The target is a bacterial DUF3253 domain-containing protein.

Target sequence: MPDSGKISSAIDELLAERNEGATICPSEVARALGGDTWRDLMQPVREVAAARAERGDLTVTRRGEGVDARNPGGPIRLGRPRPGP

Starting nanobody, numbered sequentially like the target: QVQLVESGGGVVQAGGSLRLSCAASGSPFNELAMAWYRQAPGNVRRLVAAIFKSGSTKNYEDSVRGRFTISRDNAENTVSLQMNSLKPEDTAIYYCNVLYYRGDDDELYESWGQGTQVTVSS

Modelled complex:
């Protein structure tokens, strides 16, 4: 089972390969790390995303609105934080 | 449209070493991660090791940690698996895998190699 640091690094790796402003879903992270057990990684990925969002290091949205990644209310998107003024 | 060509499999005595290689080619694509999977007779295909594009983020299945090393050569678009201290239970067909983004949509794509046999005799 990859640890939270490895999960956090995987999120950054995947976002770095997308255009600025693009988003990814937790399943992309889980599949890249977990192979045939990737579904067991879905909740750990959401927990890492939530912690990063609380620090301002990641955006988490559902239908374009900010949400808590730990909330099981449907699909979410992970994105790079917007550059500040 | 991404093609993967594996090499390096064979027969080796327990305790021995092998190095697998996989070269990726095809139309331009944004590779996200490459991996080795294996399938032993009668079992499902399972992850062995994955490596992300930077080369610094890697994930290993517990049973191979410390014995196998995944690495990549971005200039040659090649991923390798160095397998040391091989055991009979490592006997399997090893498959190369790539996850990539084509750039023309939001879909995550996956390609597999044909597989290379690794047989570890006791």
């Amino acid at each position: 089972m990859p640890d939270s640091g490895k999960i956090s690094s995987a999120i950054d790796e995947l976002l770095a390969e997308r255009n600025e402003g693009a988003t990814i879903c937790p399943s992309e992270v889980a599949r890249a790390l977990g192979g045939d057990t990737w579904r067991d990684l879905m909740q750990p990925v959401r927990e890492v995303a939530a912690a990063r969002a609380e620090r301002g290091d990641l955006t988490v949205t559902r239908r374009g609105e900010g949400v808590d990644a730990r909330n099981p209310g449907g699909p979410i998107r992970l994105g790079r934080p917007r550059p500040g003024p | 449209q991404v093609q993967l060509v594996e090499s390096g499999g064979g027969v080796v005595q327990a305790g021995g070493s092998l190095r697998l290689s996989c070269a990726a080619s095809g139309s331009p694509f944004n590779e996200l991660a490459m991996a080795w999977y294996r399938q032993a007779p009668g079992n499902v295909r399972r992850l062995v090791a994955a490596i992300f594009k930077s080369g610094s983020t890697k994930n290993y299945e517990d049973s191979v940690r410390g014995r196998f090393t995944i690495s990549r050569d971005n200039a040659e678009n090649t991923v390798s698996l160095q397998m040391n201290s091989l055991k009979p239970e490592d006997t399997a067909i090893y498959y190369c895998n790539v996850l990539y983004y084509r750039g023309d949509d939001d879909e995550l794509y996956e390609s597999w190699g044909q597989g290379t046999q690794v047989t570890v005799s006791s």

Every structure and binding outcome described here is computed rather than measured.

The first candidate carries F52N and Y101R, and it is predicted to diminish binding sharply. In the starting design, the binder's Phe52 in CDR2 rests against target Ala10, Glu13, Leu14, Ala32 and Leu33, while Tyr101 in CDR3 lies against target Arg18. The variant has no reliable pose. Small, polar asparagine probably covers that mostly nonpolar patch poorly, though the two substitutions are not separated.

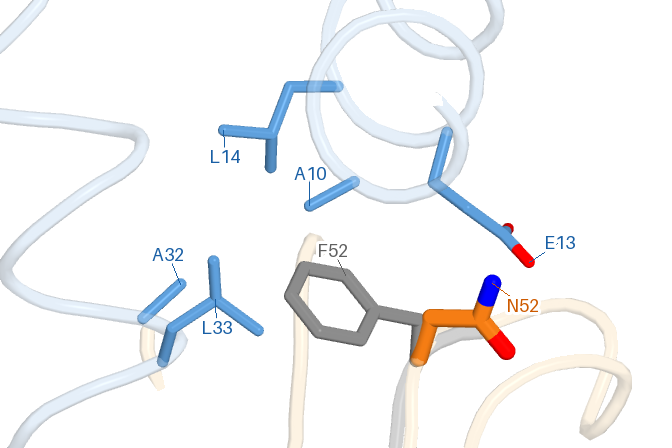
F52N laid onto the earlier pose near target Ala10, Leu14 and Leu33, with the old side chain gray, the new one orange and target residues blue. Here and below, any dashes link polar atoms that lie close in one sampled model; the text counts only contacts that most of the models share.

F52P with N59M is predicted to diminish binding greatly, and no dependable complex emerges. Proline lacks the reach of the phenyl ring and constrains the backbone. The binder's Asn59 normally touches target Lys6 and hydrogen-bonds to the backbone of target Leu33, a bond methionine's side chain cannot donate.

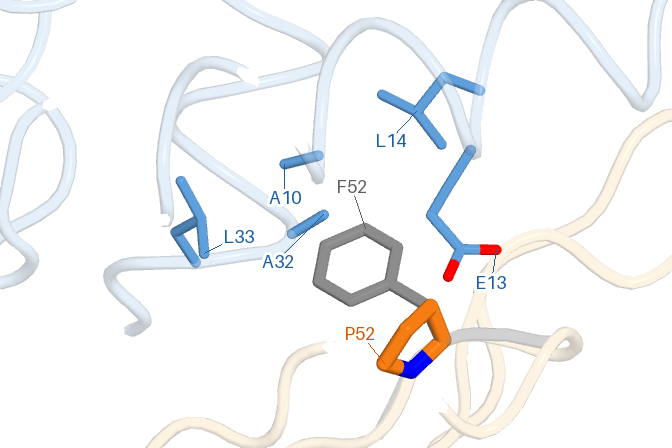
F52P placed on the earlier pose beside target Ala10, Glu13, Leu14, Ala32 and Leu33.

Pairing F52R with N59W is also predicted to diminish binding severely. The binder's placement becomes uncertain. Arginine would bring a charge into the patch around target Leu14 and Leu33, and tryptophan may be too bulky beside target Lys6.

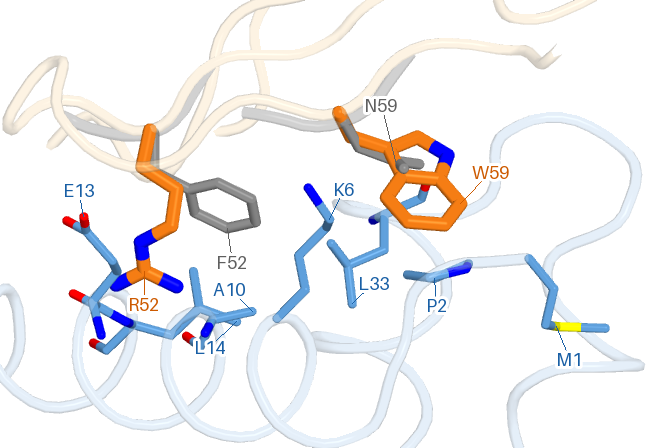
F52R and N59W overlaid on the earlier pose near target Lys6, Glu13, Leu14 and Leu33.

Next come L99E and D106Y, both in CDR3, which are predicted to diminish binding by a wide margin. The binder's Leu99 had leaned on target Arg31 and Ala32, and its Asp106 had formed a salt bridge with target Arg18. With no trustworthy new pose, either a carboxylate against Ala32 or the changed partner for Arg18 could be responsible.

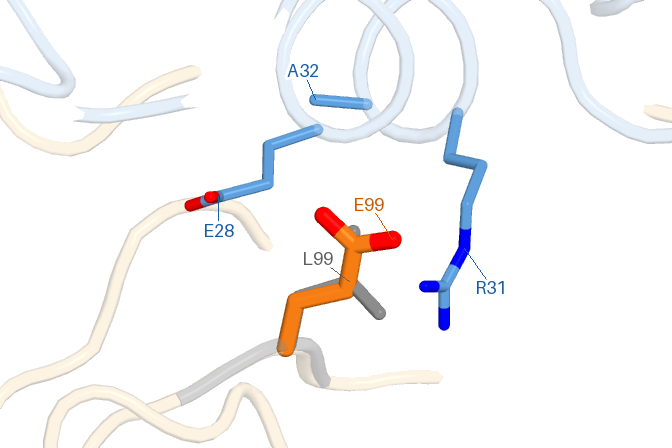
L99E shown on the earlier pose with target Glu28, Arg31 and Ala32.

The combination of F52I and L99Y is predicted to diminish binding strongly, again leaving the pose unresolved. Isoleucine keeps position 52 hydrophobic, but its branched shape may not replace a flat ring. Tyrosine could also crowd target Arg31 and Ala32. The starting sequence remains the working design.

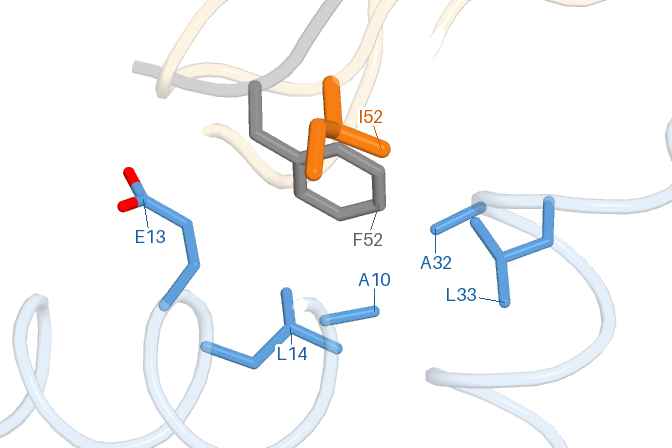
F52I among target Ala10, Glu13, Leu14, Ala32 and Leu33.

D104P and L108M together are predicted to boost binding. The binder's Asp104 had no consistent partner, whereas Pro104 sits against target Asn19. Leu108 touched target Glu28, and the longer Met108 reaches Arg31 as well. Nearby, binder Tyr101 gains contact with target Glu17, and binder Asp106 trades its salt bridge to target Arg18 for a backbone hydrogen bond. Added packing and a stiffer CDR3 may both contribute. This candidate becomes the working design.

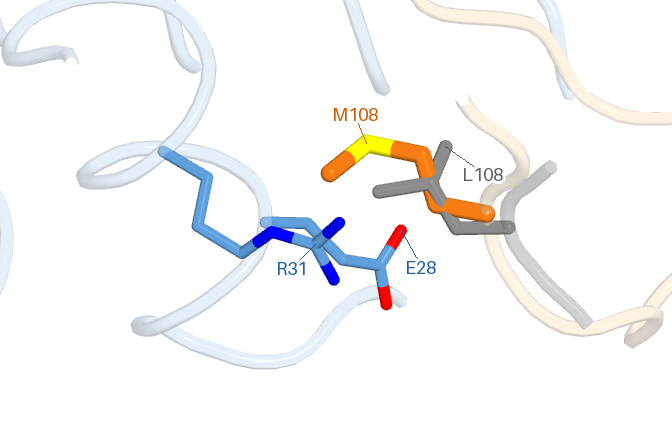
L108M beside target Glu28 and Arg31.

On that background, K53R with N59L is predicted to diminish binding drastically. No credible pose is found. The binder's Lys53 had packed against target Glu17 and formed a salt bridge with it. Arginine preserves the charge but changes the geometry, while leucine at 59 cannot donate the hydrogen bond to target Leu33. Their separate effects are unknown.

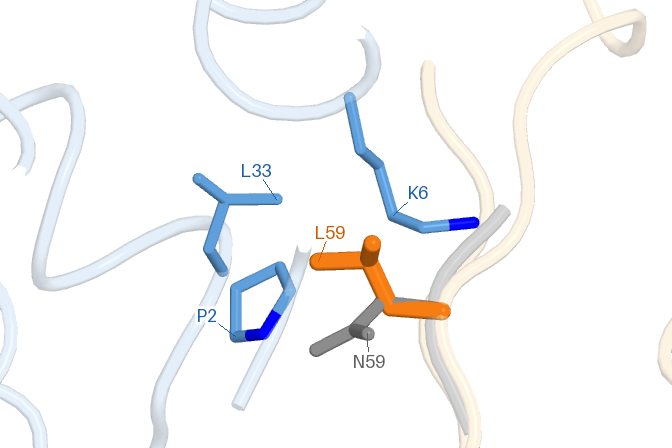
N59L superimposed on the earlier pose near target Pro2, Lys6 and Leu33.

A candidate with L99E and M108L is predicted to diminish binding heavily. The binder moves to a different pose, leaving the contacts of Leu99 with target Ala32 and of Met108 with target Glu28 and Arg31. Glu99 instead forms a salt bridge with the target's Arg46 and hydrogen bonds to its Gly73 and Gly74 backbone, while Leu108 only grazes the surface. Since leucine at 108 supported the original pose, Glu99 is the likelier cause. New polar contacts need not mean a better design.

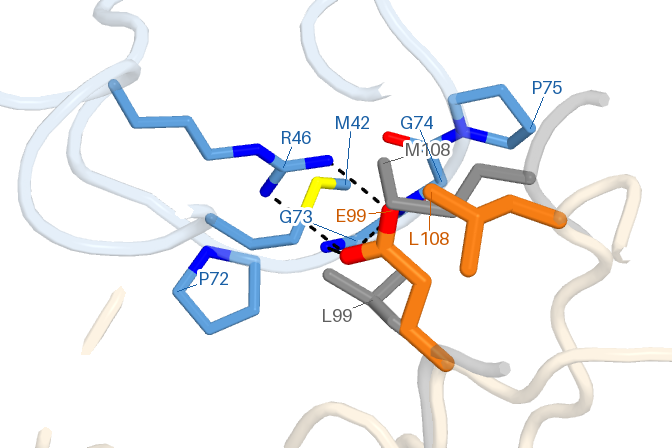
L99E and M108L near target Met42, Arg46, Gly73, Gly74 and Pro75, with the old binder laid onto the new pose.

Introducing A50E and G103N is predicted to diminish binding substantially, and the complex cannot be placed with confidence. The binder's Ala50 only brushed target Ala32, and its Gly103 only brushed target Arg18. A light contact does not guarantee spare room: glutamate may bury a charge, or the loop may need glycine's flexibility.

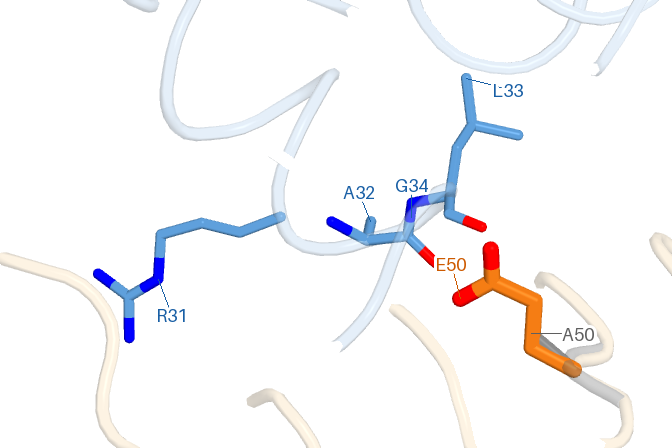
A50E set onto the earlier pose beside target Arg31, Ala32, Leu33 and Gly34.

Y101R combined with D106G is predicted to boost binding. The binder's Tyr101 had touched target Glu17, Arg18 and Glu28, with a hydrogen bond to Glu28. Arg101 makes a salt bridge there and still lies along Arg18, despite their like charges. Gly106 gives up the backbone hydrogen bond to Arg18, while binder Asp105 gains a hydrogen bond to target Asn19. The new charge pair plausibly helps, although neither substitution is tested alone. Both enter the working design, and the tolerance of Arg101 here points to F52N as the first candidate's problem.

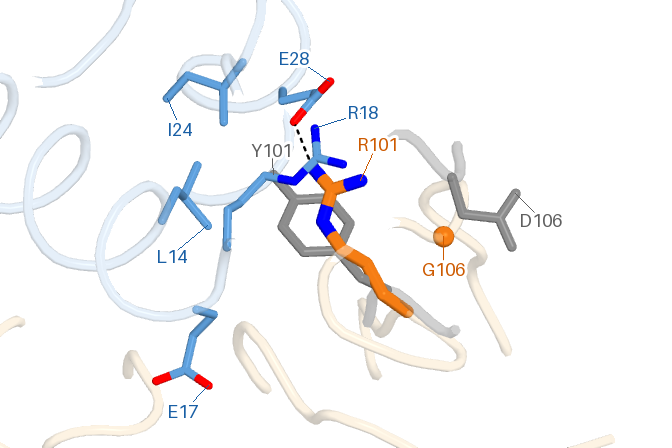
Y101R and D106G with target Leu14, Glu17, Arg18, Ile24 and Glu28.

With T57V and N59T, the changes are predicted to diminish binding markedly. The binder's Thr57 had rested on target Ser9 and Glu13 and hydrogen-bonded to Glu13. Valine has a similar shape but no hydroxyl, and threonine at 59 may be too short to reach target Leu33. These remain inferences, since the variant yields no settled pose.

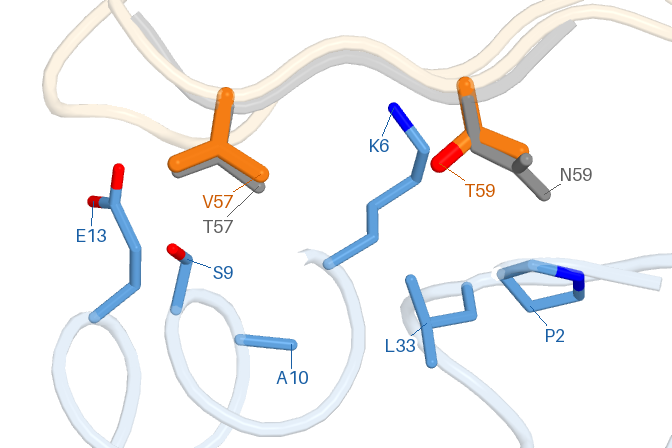
T57V and N59T mapped onto the earlier pose near target Lys6, Ser9, Glu13 and Leu33.

P104G and D105G are predicted to diminish binding, though less drastically. The binder's Pro104 had packed against target Arg18 and Asn19 and made a backbone hydrogen bond to Arg18, while Asp105 bonded to Asn19. Neither glycine holds a lasting contact, perhaps because the CDR3 tip becomes too mobile. In the framework, the binder's Arg46 also loses its salt bridge to target Asp36.

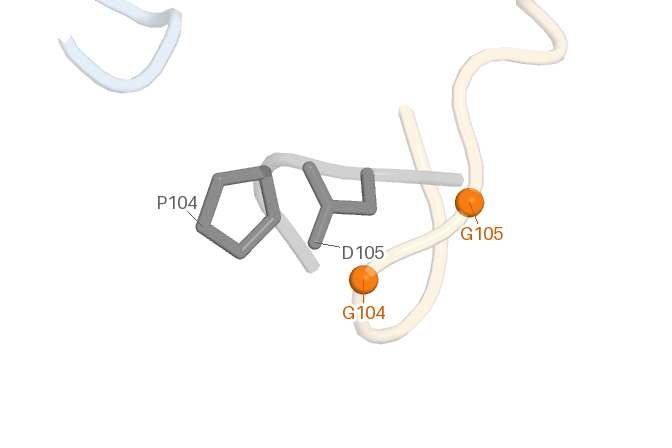
P104G and D105G with the old binder laid onto the new pose, where no target residue is close enough to draw.

When N59L accompanies P104G, binding is predicted to stay about the same. The binder's Leu59 keeps contact with target Lys6 but loses the hydrogen bond to Leu33, and Gly104 only skims Arg18. Binder Tyr37 gains a hydrogen bond to the backbone of target Ala32, which may compensate. The working design is unchanged. Asn59 thus appears dispensable here, which casts suspicion on K53R in the earlier pairing. Likewise, D105G, or having two glycines together, may explain the preceding result.

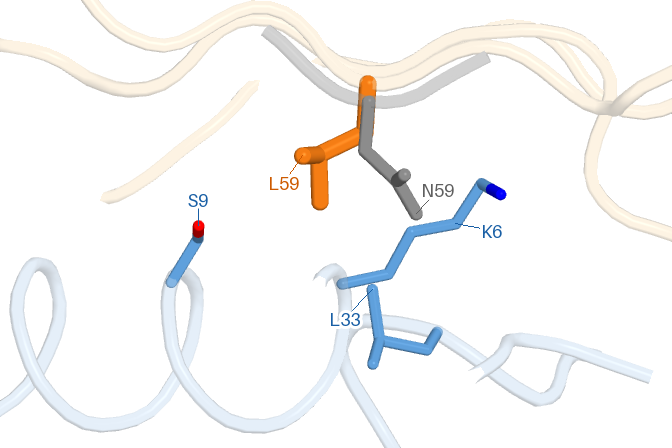
N59L near target Lys6, Ser9 and Leu33, with the old binder overlaid on the new pose.

The substitutions E31I in CDR1 and S56K in CDR2 are predicted to boost binding. The binder's Glu31 and Ser56 had only marginal contact with target Glu17 and Glu13, respectively, and neither replacement has a steady partner. Binder Tyr37 regains contact with target Gly35, while binder Arg46 loses its hold on Asp36. These contacts do not explain the gain, though a more positive binder may suit the nearby glutamates. Both substitutions are carried forward.

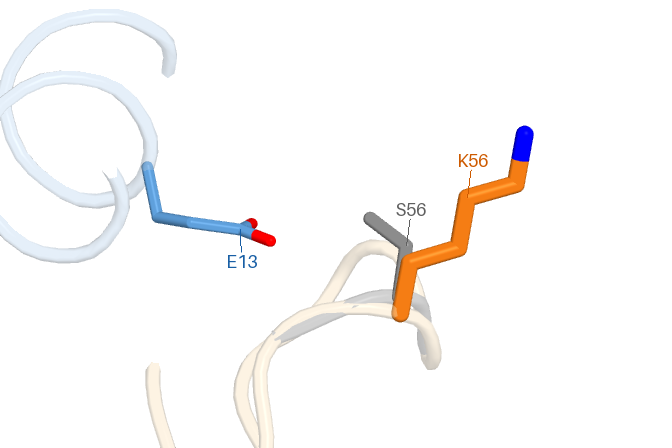
S56K near target Glu13.

F52H together with K58T is predicted to diminish binding steeply, with no convincing pose. Histidine is aromatic but smaller and more polar than phenylalanine, so it may fit poorly against target Leu14 and Leu33. The binder's Lys58 had bonded to target Lys6 through its backbone, which threonine could in principle still do. That makes position 52 the stronger suspect.

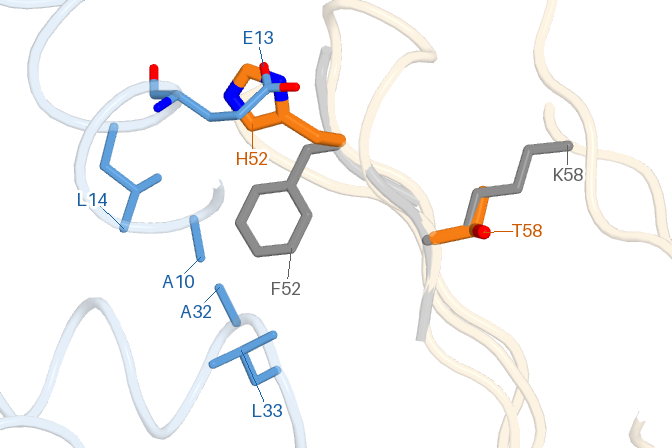
F52H and K58T laid onto the earlier pose, with target Ala10, Glu13, Leu14, Ala32 and Leu33.

A33N plus K53I is predicted to diminish binding greatly. The binder's Ala33 scarcely met target Ala32, and Asn33 adds a hydrogen bond to its backbone. Ile53 still touches target Glu17 but cannot form the salt bridge. Binder Asn30 also loses its hydrogen bond to Glu17, Ser54 its backbone bond to target Glu13, and Thr57 its contact with target Ser9. One new bond apparently cannot offset a loosened grip on this helix.

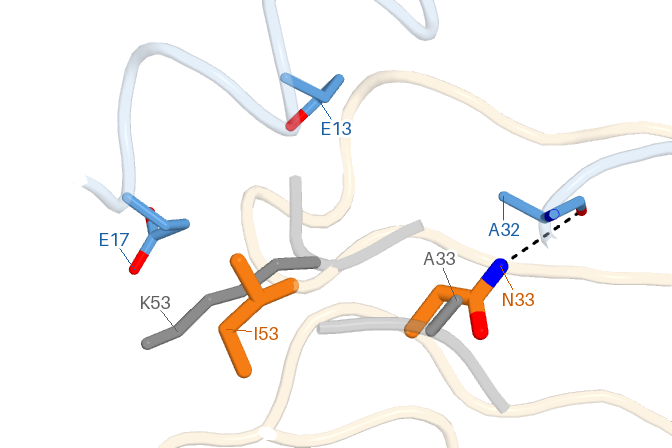
A33N and K53I with target Glu13, Glu17 and Ala32.

L32I and T57Y are predicted to diminish binding sharply, and no stable placement is identified. The binder's Leu32 had nestled against target Leu14 and Glu17, where isoleucine's different branching may fit less well. Tyrosine at 57 is probably too large to reproduce threonine's close hydrogen bond to target Glu13.

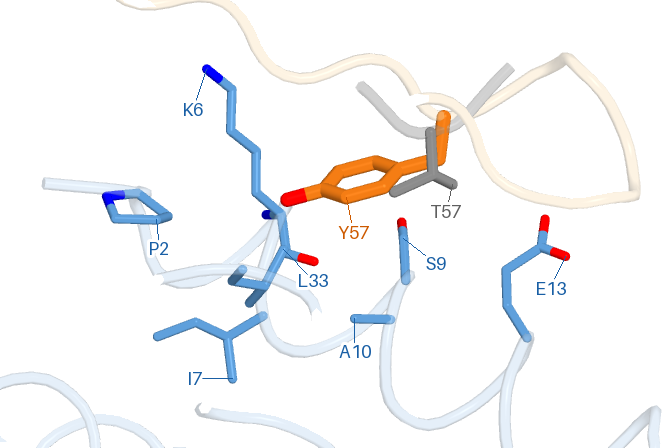
T57Y positioned on the earlier pose near target Lys6, Ser9, Ala10, Glu13 and Leu33.

The best design overall carries E31I, S56K, Y101R, D104P, D106G and L108M. It is predicted to bind far better than the start, with a confidently modelled interface.

Final sequence: QVQLVESGGGVVQAGGSLRLSCAASGSPFNILAMAWYRQAPGNVRRLVAAIFKSGKTKNYEDSVRGRFTISRDNAENTVSLQMNSLKPEDTAIYYCNVLYRRGPDGEMYESWGQGTQVTVSS

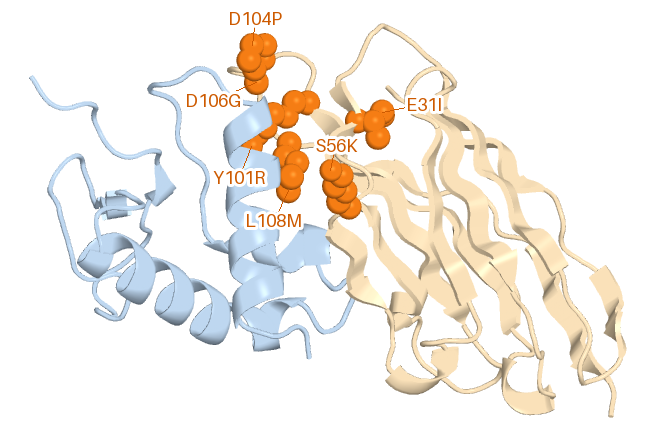
The final complex, with the target pale blue, the binder pale orange and side chains that differ from the start as orange spheres.

The predictions favor a hydrophobic center with polar contacts around it. Binder Phe52 covers the patch between two target helices, formed by Ala10, Glu13, Leu14, Ala32 and Leu33, with binder Leu32 and Leu99 alongside. Target Glu17 takes a salt bridge from Lys53 and a hydrogen bond from Asn30, and target Glu13 takes hydrogen bonds from Ser54 and Thr57. In CDR3, the favored arrangement puts Arg101 and Met108 at target Glu28, and Pro104 and Asp105 against the Arg18 and Asn19 loop. Position 59 can accept leucine in at least one setting, and the peripheral positions 31 and 56 accommodate isoleucine and lysine.

The predictions argue against replacing Phe52, putting glutamate at 99 or 50, altering Lys53 or Thr57, or turning both 104 and 105 into glycine. Because every candidate changes two residues, these preferences are inferred from pairs, and the case for keeping Phe52 has the most repeated support.